Recognition of a Nuclear Transport Factor 2 Family Protein by a Minibinder

The site on this nuclear transport factor 2 family protein from Robiginitomaculaceae mixes hydrophobic side chains with charged residues and exposed backbone. A partner must cover the nonpolar surface without taking polar groups out of water and leaving them unpaired. All structures and binding effects described here come from computation, with no experimental measurement behind them.

Target sequence: MTDLKAIVEAMYNASAVGDFEKVESFLTDDFRVEEAELLPFAGLYTGKQCLRKLFPIVMETMGVVGMERGEMLVGTNSVANKVTLLLSDDNLEPIEMMEVTLFKGDKVCEIRPYYFNPKQAIRACEAQSKANK

Starting minibinder, 72 residues: KKIIFEFDGKELDKEDVLEKIKDFYKKNSPDSKKSKKIIEFLKGQNPEFQKNYLKVLAESHGFDEVEFIFRR

Folding the sequences together gives this model.
């Protein structure tokens, strides 16, 4: 039985220090993530190296400067992890979301971000855009 | 609009990339209160991530062509 929790924990630990080579070692070749519509970075991102490109975009666009990890729910071929995104703007509340990781065997084939309140994410992106002038 | 970031040596040096990012903020967003938290977070990232962030940062400020040059 593949230890899905341990894989997701290892992926998060690697991404927390920007070690995307390590993150990519856990992904399928056809890995995908789709970002929610109405966000400036909405769309489908594919391939093993898409996360190293997407993460800086989300950081700059939405002002994400950290992540607090909460409860992890483990399914047969998926892991859902409660995540709180910390923001560079002190006047904005952290963004709560559920990040769902989908597996093919022992490799991650998809990550699905689910924002609890998408308007928080939209407002954070708007505030960041204003700060860039 | 084009910007060039120039590095001494063939290897990506963490402190050098961070200095480029700090300088970019000083020149292009001097009143940004948010850059402090972003810089602090970036200190914990490897230099390849820092470079990718610098590229995205420049693009977000209207530089649609970003070039990195390694000297020596």
């Amino acid at each position: 039985m593949t230890d899905l929790k341990a894989i997701v924990e290892a992926m998060y630990n690697a991404s927390a220090v920007g070690d995307f080579e390590k993150v990519e070692s856990f992904l399928t070749d056809d890995f995908r993530v789709e970002e929610a519509e109405l966000l400036p970075f909405a769309g489908l991102y594919t391939g093993k190296q898409c996360l190293r490109k997407l993460f800086p975009i989300v950081m700059e666009t939405m002002g994400v400067v950290g992540m607090e990890r909460g409860e992890m729910l483990v399914g047969t071929n998926s892991v859902a992890n409660k995540v709180t995104l910390l923001l560079s703007d002190d006047n904005l509340e952290p963004i709560e979301m559920m990040e769902v990781t989908l597996f093919k065997g022992d490799k991650v084939c998809e990550i699905r971000p689910y924002y609890f309140n998408p308007k928080q994410a939209i407002r954070a992106c708007e505030a960041q855009s204003k700060a860039n002038k | 609009k084009k910007i060039i970031f120039e590095f001494d040596g063939k290897e990506l040096d963490k402190e050098d990339v961070l200095e480029k990012i700090k300088d970019f903020y000083k020149k292009n967003s001097p009143d940004s209160k948010k850059s402090k938290k972003i810089i602090e977070f970036l200190k914990g990232q490897n230099p390849e991530f820092q470079k990718n962030y610098l590229k995205v940062l420049a693009e977000s400020h209207g530089f649609d062509e970003v070039e990195f040059i390694f000297r020596r």

The binder presents its second and third helices and the loop between them. Every substitution is in the binder, and each trial is compared with the current lead, initially the starting design.

Trial 1. The substitutions are p.Lys36Glu, p.Gln45Met and p.Asn46Ser. Lys36 has no steady target contact, while loop residues Gln45 and Asn46 hydrogen-bond to the backbone along target Ala16, Val17 and Gly18. Predicted binding is stronger, and the variant becomes the current lead. Met45 trades hydrogen bonds for packing against target Ala16 and Val17, Ser46 preserves its predecessor's bonds, and Glu36 stays free. Nonpolar cover may help, though no substitution is isolated.

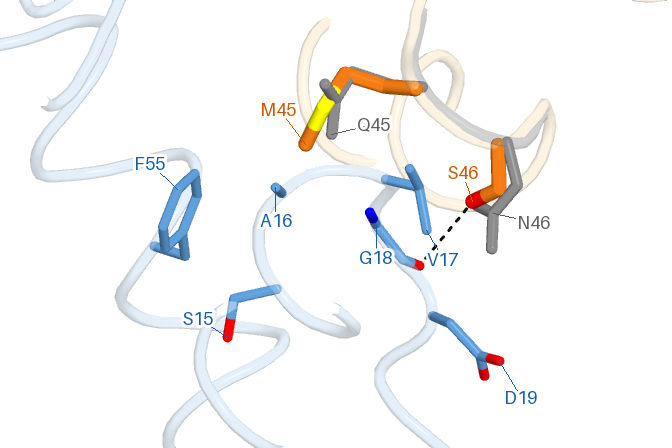
Close-up of p.Gln45Met and p.Asn46Ser near target Ala16, Val17 and Gly18, with old side chains gray, new ones orange and target residues blue. Only one of the repeated predictions is pictured each time, with dashes for its possible hydrogen bonds; only those that persist from model to model count as bonds in the text.

Trial 2. In the third helix, p.Ser60Arg replaces a serine hydrogen-bonded to target Glu60. The substitution is predicted to boost binding and is carried forward. Arginine forms a salt bridge with that glutamate, hydrogen-bonds to target Thr61 and reaches target Asn132. Its length and complementary charge probably account for the gain.

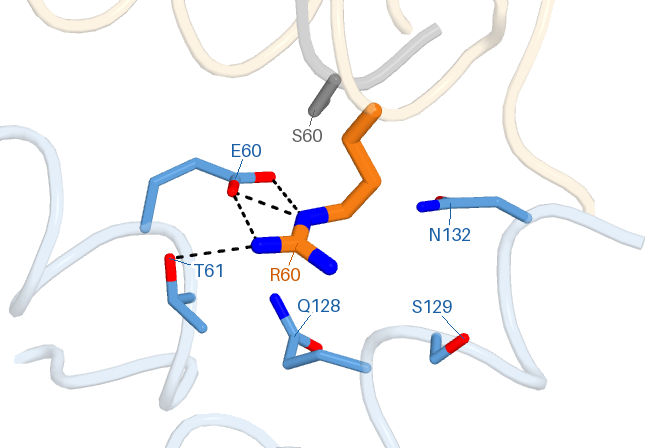
Position 60, showing p.Ser60Arg with target Glu60, Thr61 and Asn132.

Trial 3. This variant combines p.Lys37Arg, p.Phe41Ile, p.Tyr53Met and p.Leu57Lys. Lys37 pairs with target Asp90, Phe41 and Tyr53 both lie against target Met59, and Leu57 touches target Glu60. It is a far poorer predicted binder, with no reliable placement on the target. Removing both rings around the methionine is a plausible cause.

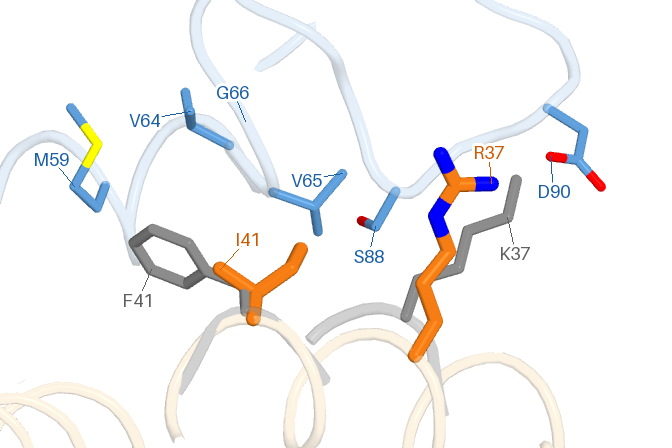
Overlay of p.Phe41Ile and p.Lys37Arg near target Met59, Val65 and Asp90.

Trial 4. The loop receives p.Met45Lys, where methionine rests on target Ala16 and Val17. Predicted binding is essentially unchanged, and the current lead keeps Met45. Lysine retains both contacts and hydrogen-bonds to the backbone of target Ala16, suggesting that its hydrocarbon stem can stand in for methionine.

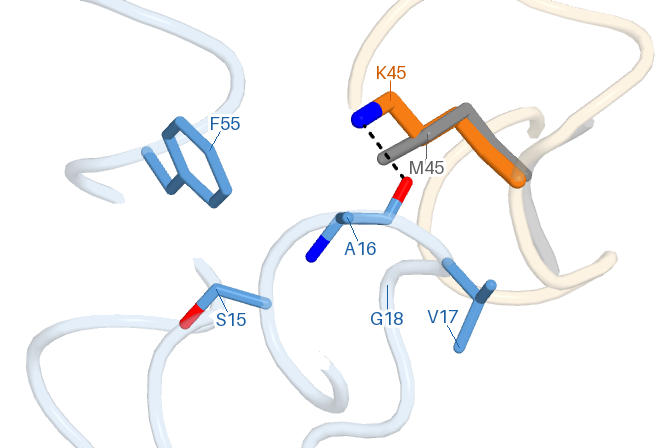
The p.Met45Lys substitution beside target Ala16 and Val17.

Trial 5. Here p.Met45Ile accompanies p.Arg60His and p.His61Ala. Besides the Met45 packing, these affect the Arg60 salt bridge to target Glu60 and the contact of His61 with target Asn132. The set is predicted to diminish binding sharply, and no dependable complex emerges. Histidine, shorter and mostly neutral, probably cannot replace arginine, although the other substitutions may contribute.

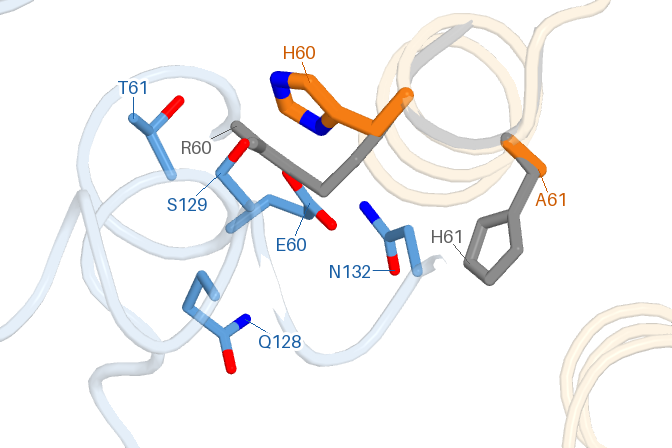
Overlay of p.Arg60His and p.His61Ala near target Glu60 and Asn132.

Trial 6. The substitutions are p.Ser46Gln, p.Glu48Asp, p.Tyr53Val and p.Val56Ile. Ser46 bonds to the target backbone, Glu48 pairs with target Arg52, Tyr53 covers target Met59 and Glu60, and Val56 meets target Pro56, Ile57 and Glu60. A much weaker binder is expected, and its position is uncertain. Shortening residues 48 and 53 while enlarging 46 and 56 could spoil the fit in several places.

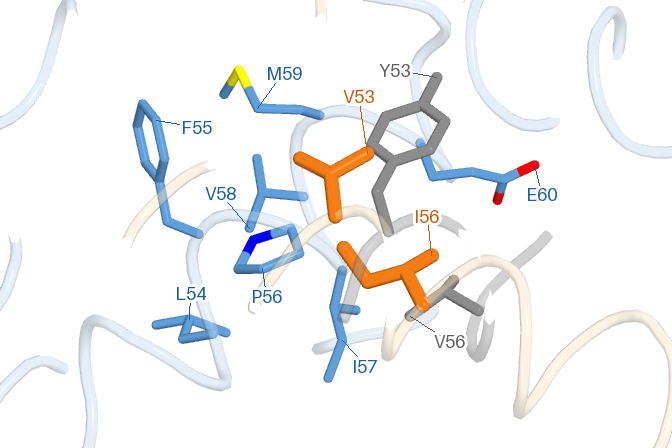
Overlay of p.Val56Ile and p.Tyr53Val along target Pro56, Ile57, Met59 and Glu60.

Trial 7. At the C-terminus, p.Arg72Asn replaces a residue with no steady target contact. Predicted binding is far weaker. Asn72 is also unengaged, yet the binder shifts, and Phe49 and Tyr53 lose touch with target Met59. The contacts do not explain why so remote a substitution has this effect.

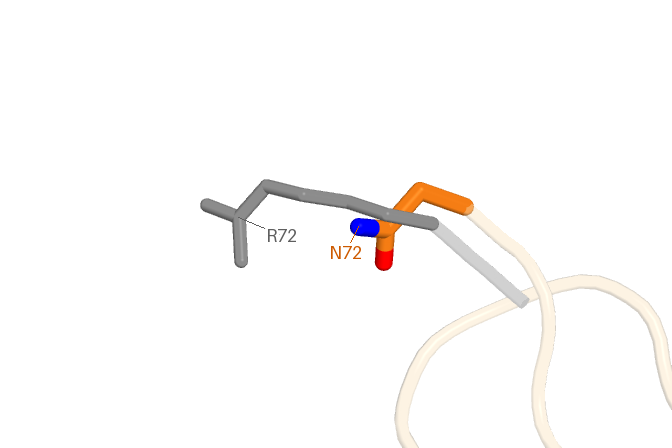
Overlay of p.Arg72Asn, with no target residue close enough to draw.

Trial 8. This trial joins p.Lys34Arg, p.Ile38Asp, p.Gly44Leu and p.Ser46His. Lys34 and Ile38 touch target Ser88, with Lys34 also bonding to target Gln128; Gly44 grazes target Ala16 and Val17, beside the Ser46 backbone bonds. Together they are predicted to diminish binding greatly, leaving no trustworthy pose. Aspartate may be costly to shield from water, and the larger residues may crowd the loop.

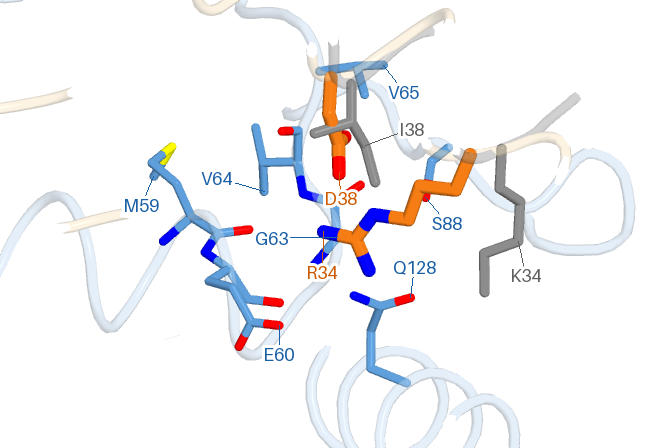
Overlay of p.Lys34Arg and p.Ile38Asp near target Ser88 and Gln128.

Trial 9. Next come p.Lys34Arg, p.Tyr53Met and p.Arg60Thr, at positions touching target Ser88, Met59 and Glu60, respectively. The result is a much poorer predicted binder. It docks differently: Arg34 and Thr60 have no steady partners, and Met53 lies against target Phe20 and Pro56. Losing both the ring and the salt bridge may release the third helix from its earlier position.

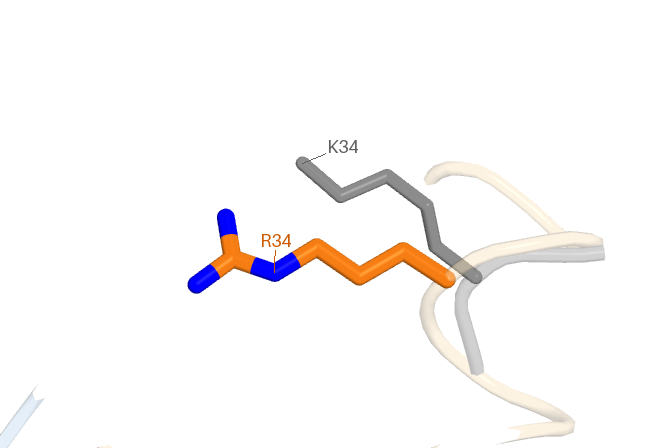
Overlay of p.Lys34Arg, with no target residue within drawing range.

Trial 10. The variant carries p.Tyr25Leu, p.Lys51Val, p.Lys55Glu and p.Val56Ala. Of the old residues, only Val56 steadily touches the target, at Pro56, Ile57 and Glu60. This design is expected to be a stronger binder and becomes the current lead. Glu55 forms a salt bridge with target Lys53, Ala56 still meets target Ile57 and Glu60, and Leu25 and Val51 make no lasting contact. Turning a potentially repulsive charge into an attractive one may help, as may reduced bulk, but the effects cannot be separated.

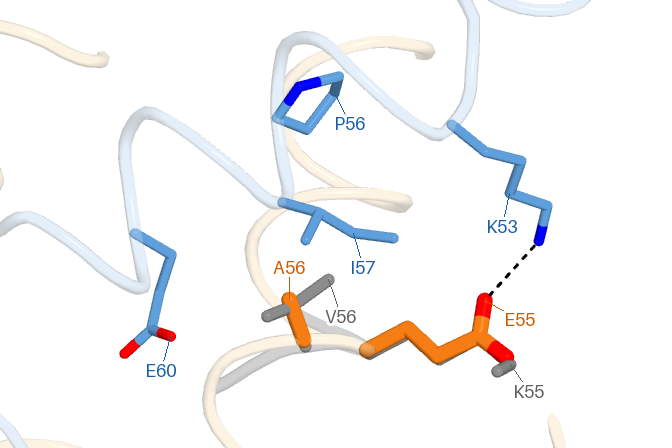
The p.Val56Ala and p.Lys55Glu substitutions facing target Lys53, Ile57 and Glu60.

Trial 11. A loop residue without steady target contact reverses its charge through p.Glu11Lys. Predicted binding stays about the same, so Glu11 is retained. Lysine likewise finds no partner, which probably explains the indifference.

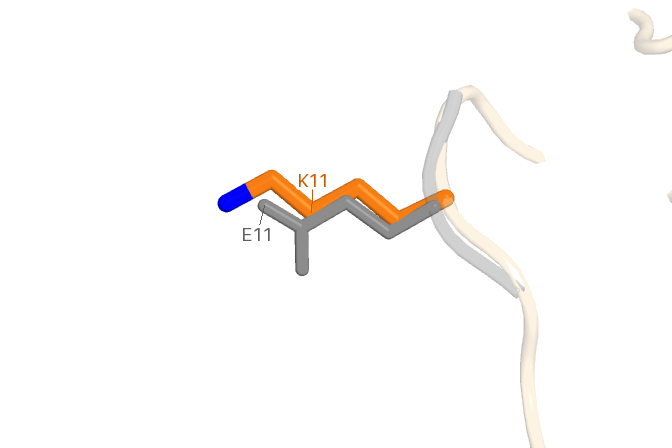
The p.Glu11Lys substitution, with no target residue near enough to show.

Trial 12. The substitutions are p.Lys37Met, p.Glu48Arg, p.Glu55Gln and p.Ala56Leu. The first three old residues form salt bridges with target Asp90, Arg52 and Lys53, respectively, while Ala56 sits against target Ile57 and Glu60. Predicted binding is much weaker, without a credible docking arrangement. None of these charge pairs can survive, and Arg48 may repel target Arg52.

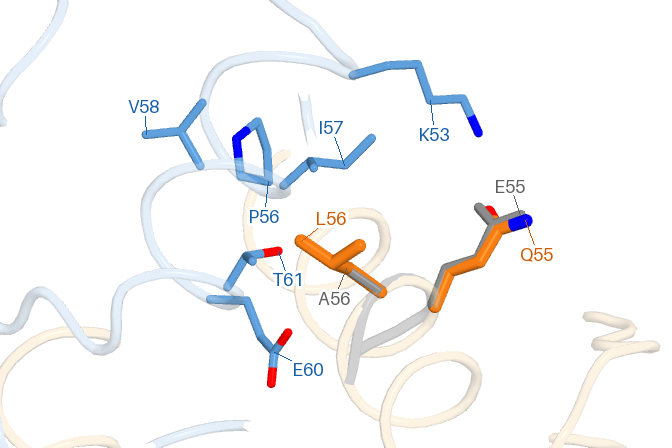
Overlay of p.Ala56Leu and p.Glu55Gln near target Lys53, Ile57 and Glu60.

Trial 13. Here p.Lys37Trp and p.Glu48Tyr join p.Phe49His and p.Tyr53Phe. Lys37 and Glu48 supply salt bridges, Tyr53 touches target Met59 and Glu60, and Phe49 nestles among target Gly18, Phe20, Phe55, Pro56 and Met59. The variant is expected to be a far weaker binder and cannot be placed with confidence. Polar histidine may suit this hydrophobic patch poorly, compounding the loss of two charge pairs.

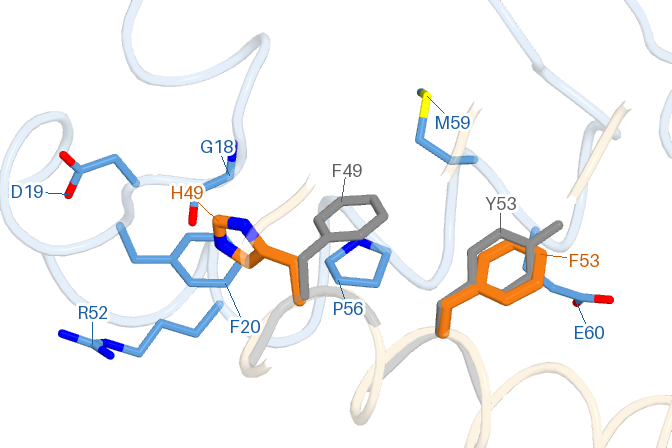
Overlay of p.Phe49His and p.Tyr53Phe near target Phe20, Pro56 and Met59.

Trial 14. Alone, p.Tyr53Lys replaces the ring lying on target Met59 and Glu60. It is predicted to diminish binding severely, and no reliable pose remains. The nearby glutamate evidently does not make lysine an adequate replacement; the broad tyrosine ring probably provides packing that a flexible, charged chain cannot.

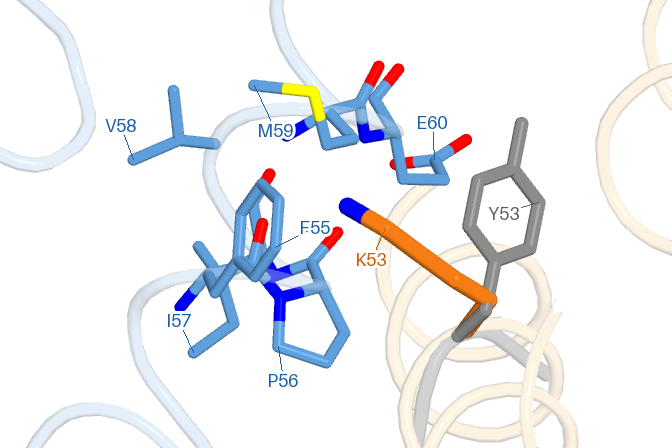
Overlay of p.Tyr53Lys beside target Met59 and Glu60.

Trial 15. The third helix receives p.Glu48Lys, p.Glu55Ile and p.Ala56Tyr. The glutamates pair with target Arg52 and Lys53, and the alanine touches target Ile57 and Glu60. This is a far poorer predicted binder, with an unresolved placement. Likely contributors are the missing negative charges and a bulky ring where the helices approach closely.

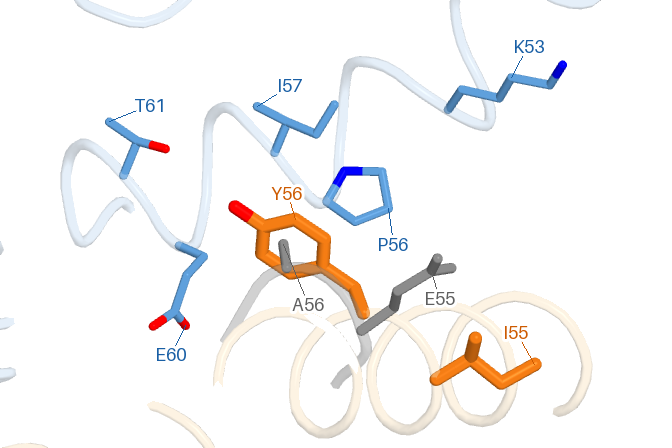
Close-up of p.Ala56Tyr and p.Glu55Ile with target Lys53, Ile57 and Glu60.

Trial 16. The substitutions are p.Lys33Tyr, p.Lys37Arg, p.Asn52Asp and p.His61Ser. Both lysines pair with target Asp90, Asn52 bonds to the backbone of target Arg52, and His61 bonds to target Asn132. Predicted binding is weaker, and the current lead stands. Tyr33 hydrogen-bonds to target Asp90, Arg37 bonds to the backbone of target Leu87 and Ser88, and Ser61 only brushes target Asn132. Asp52 gains a salt bridge with target Lys53, but this apparently cannot offset the lost bridges to target Asp90 and, from Glu48, to target Arg52.

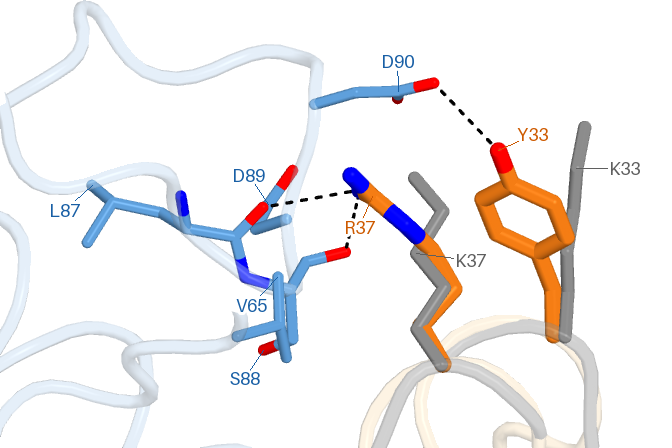
The p.Lys37Arg and p.Lys33Tyr substitutions near target Leu87, Ser88 and Asp90.

The best design is that of trial 10, which also carries the substitutions of trials 1 and 2. Its modelled interface is well defined, and its predicted binding is far stronger than that of the starting design.

Final sequence: KKIIFEFDGKELDKEDVLEKIKDFLKKNSPDSKKSEKIIEFLKGMSPEFQVNYLEALAERHGFDEVEFIFRR

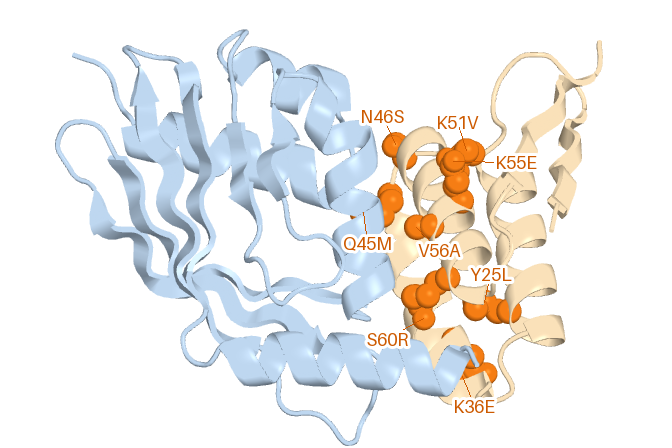
The final complex, with the target pale blue, the binder pale orange and side chains that differ from the start as orange spheres.

The predictions favor an aromatic center ringed by complementary charges. Binder Phe41, Phe49 and Tyr53 surround target Met59, with Phe49 reaching target Phe20, Phe55 and Pro56. In the binder loop, methionine or lysine at 45 covers target Ala16 and Val17, and Ser46 bonds to the adjoining backbone. Binder Lys33 and Lys37 meet target Asp90, glutamates at 48 and 55 meet target Arg52 and Lys53, and Arg60 meets target Glu60, while His61 bonds to target Asn132. A small residue appears to suit binder position 56.

The evidence is most direct for Arg60 and Tyr53, each tested singly; most other preferences are inferred from combined substitutions. The predictions argue against stripping the central rings, removing or reversing paired charges, and adding bulk at 46 or 56. They also favor keeping binder Arg72, for reasons the interface does not reveal.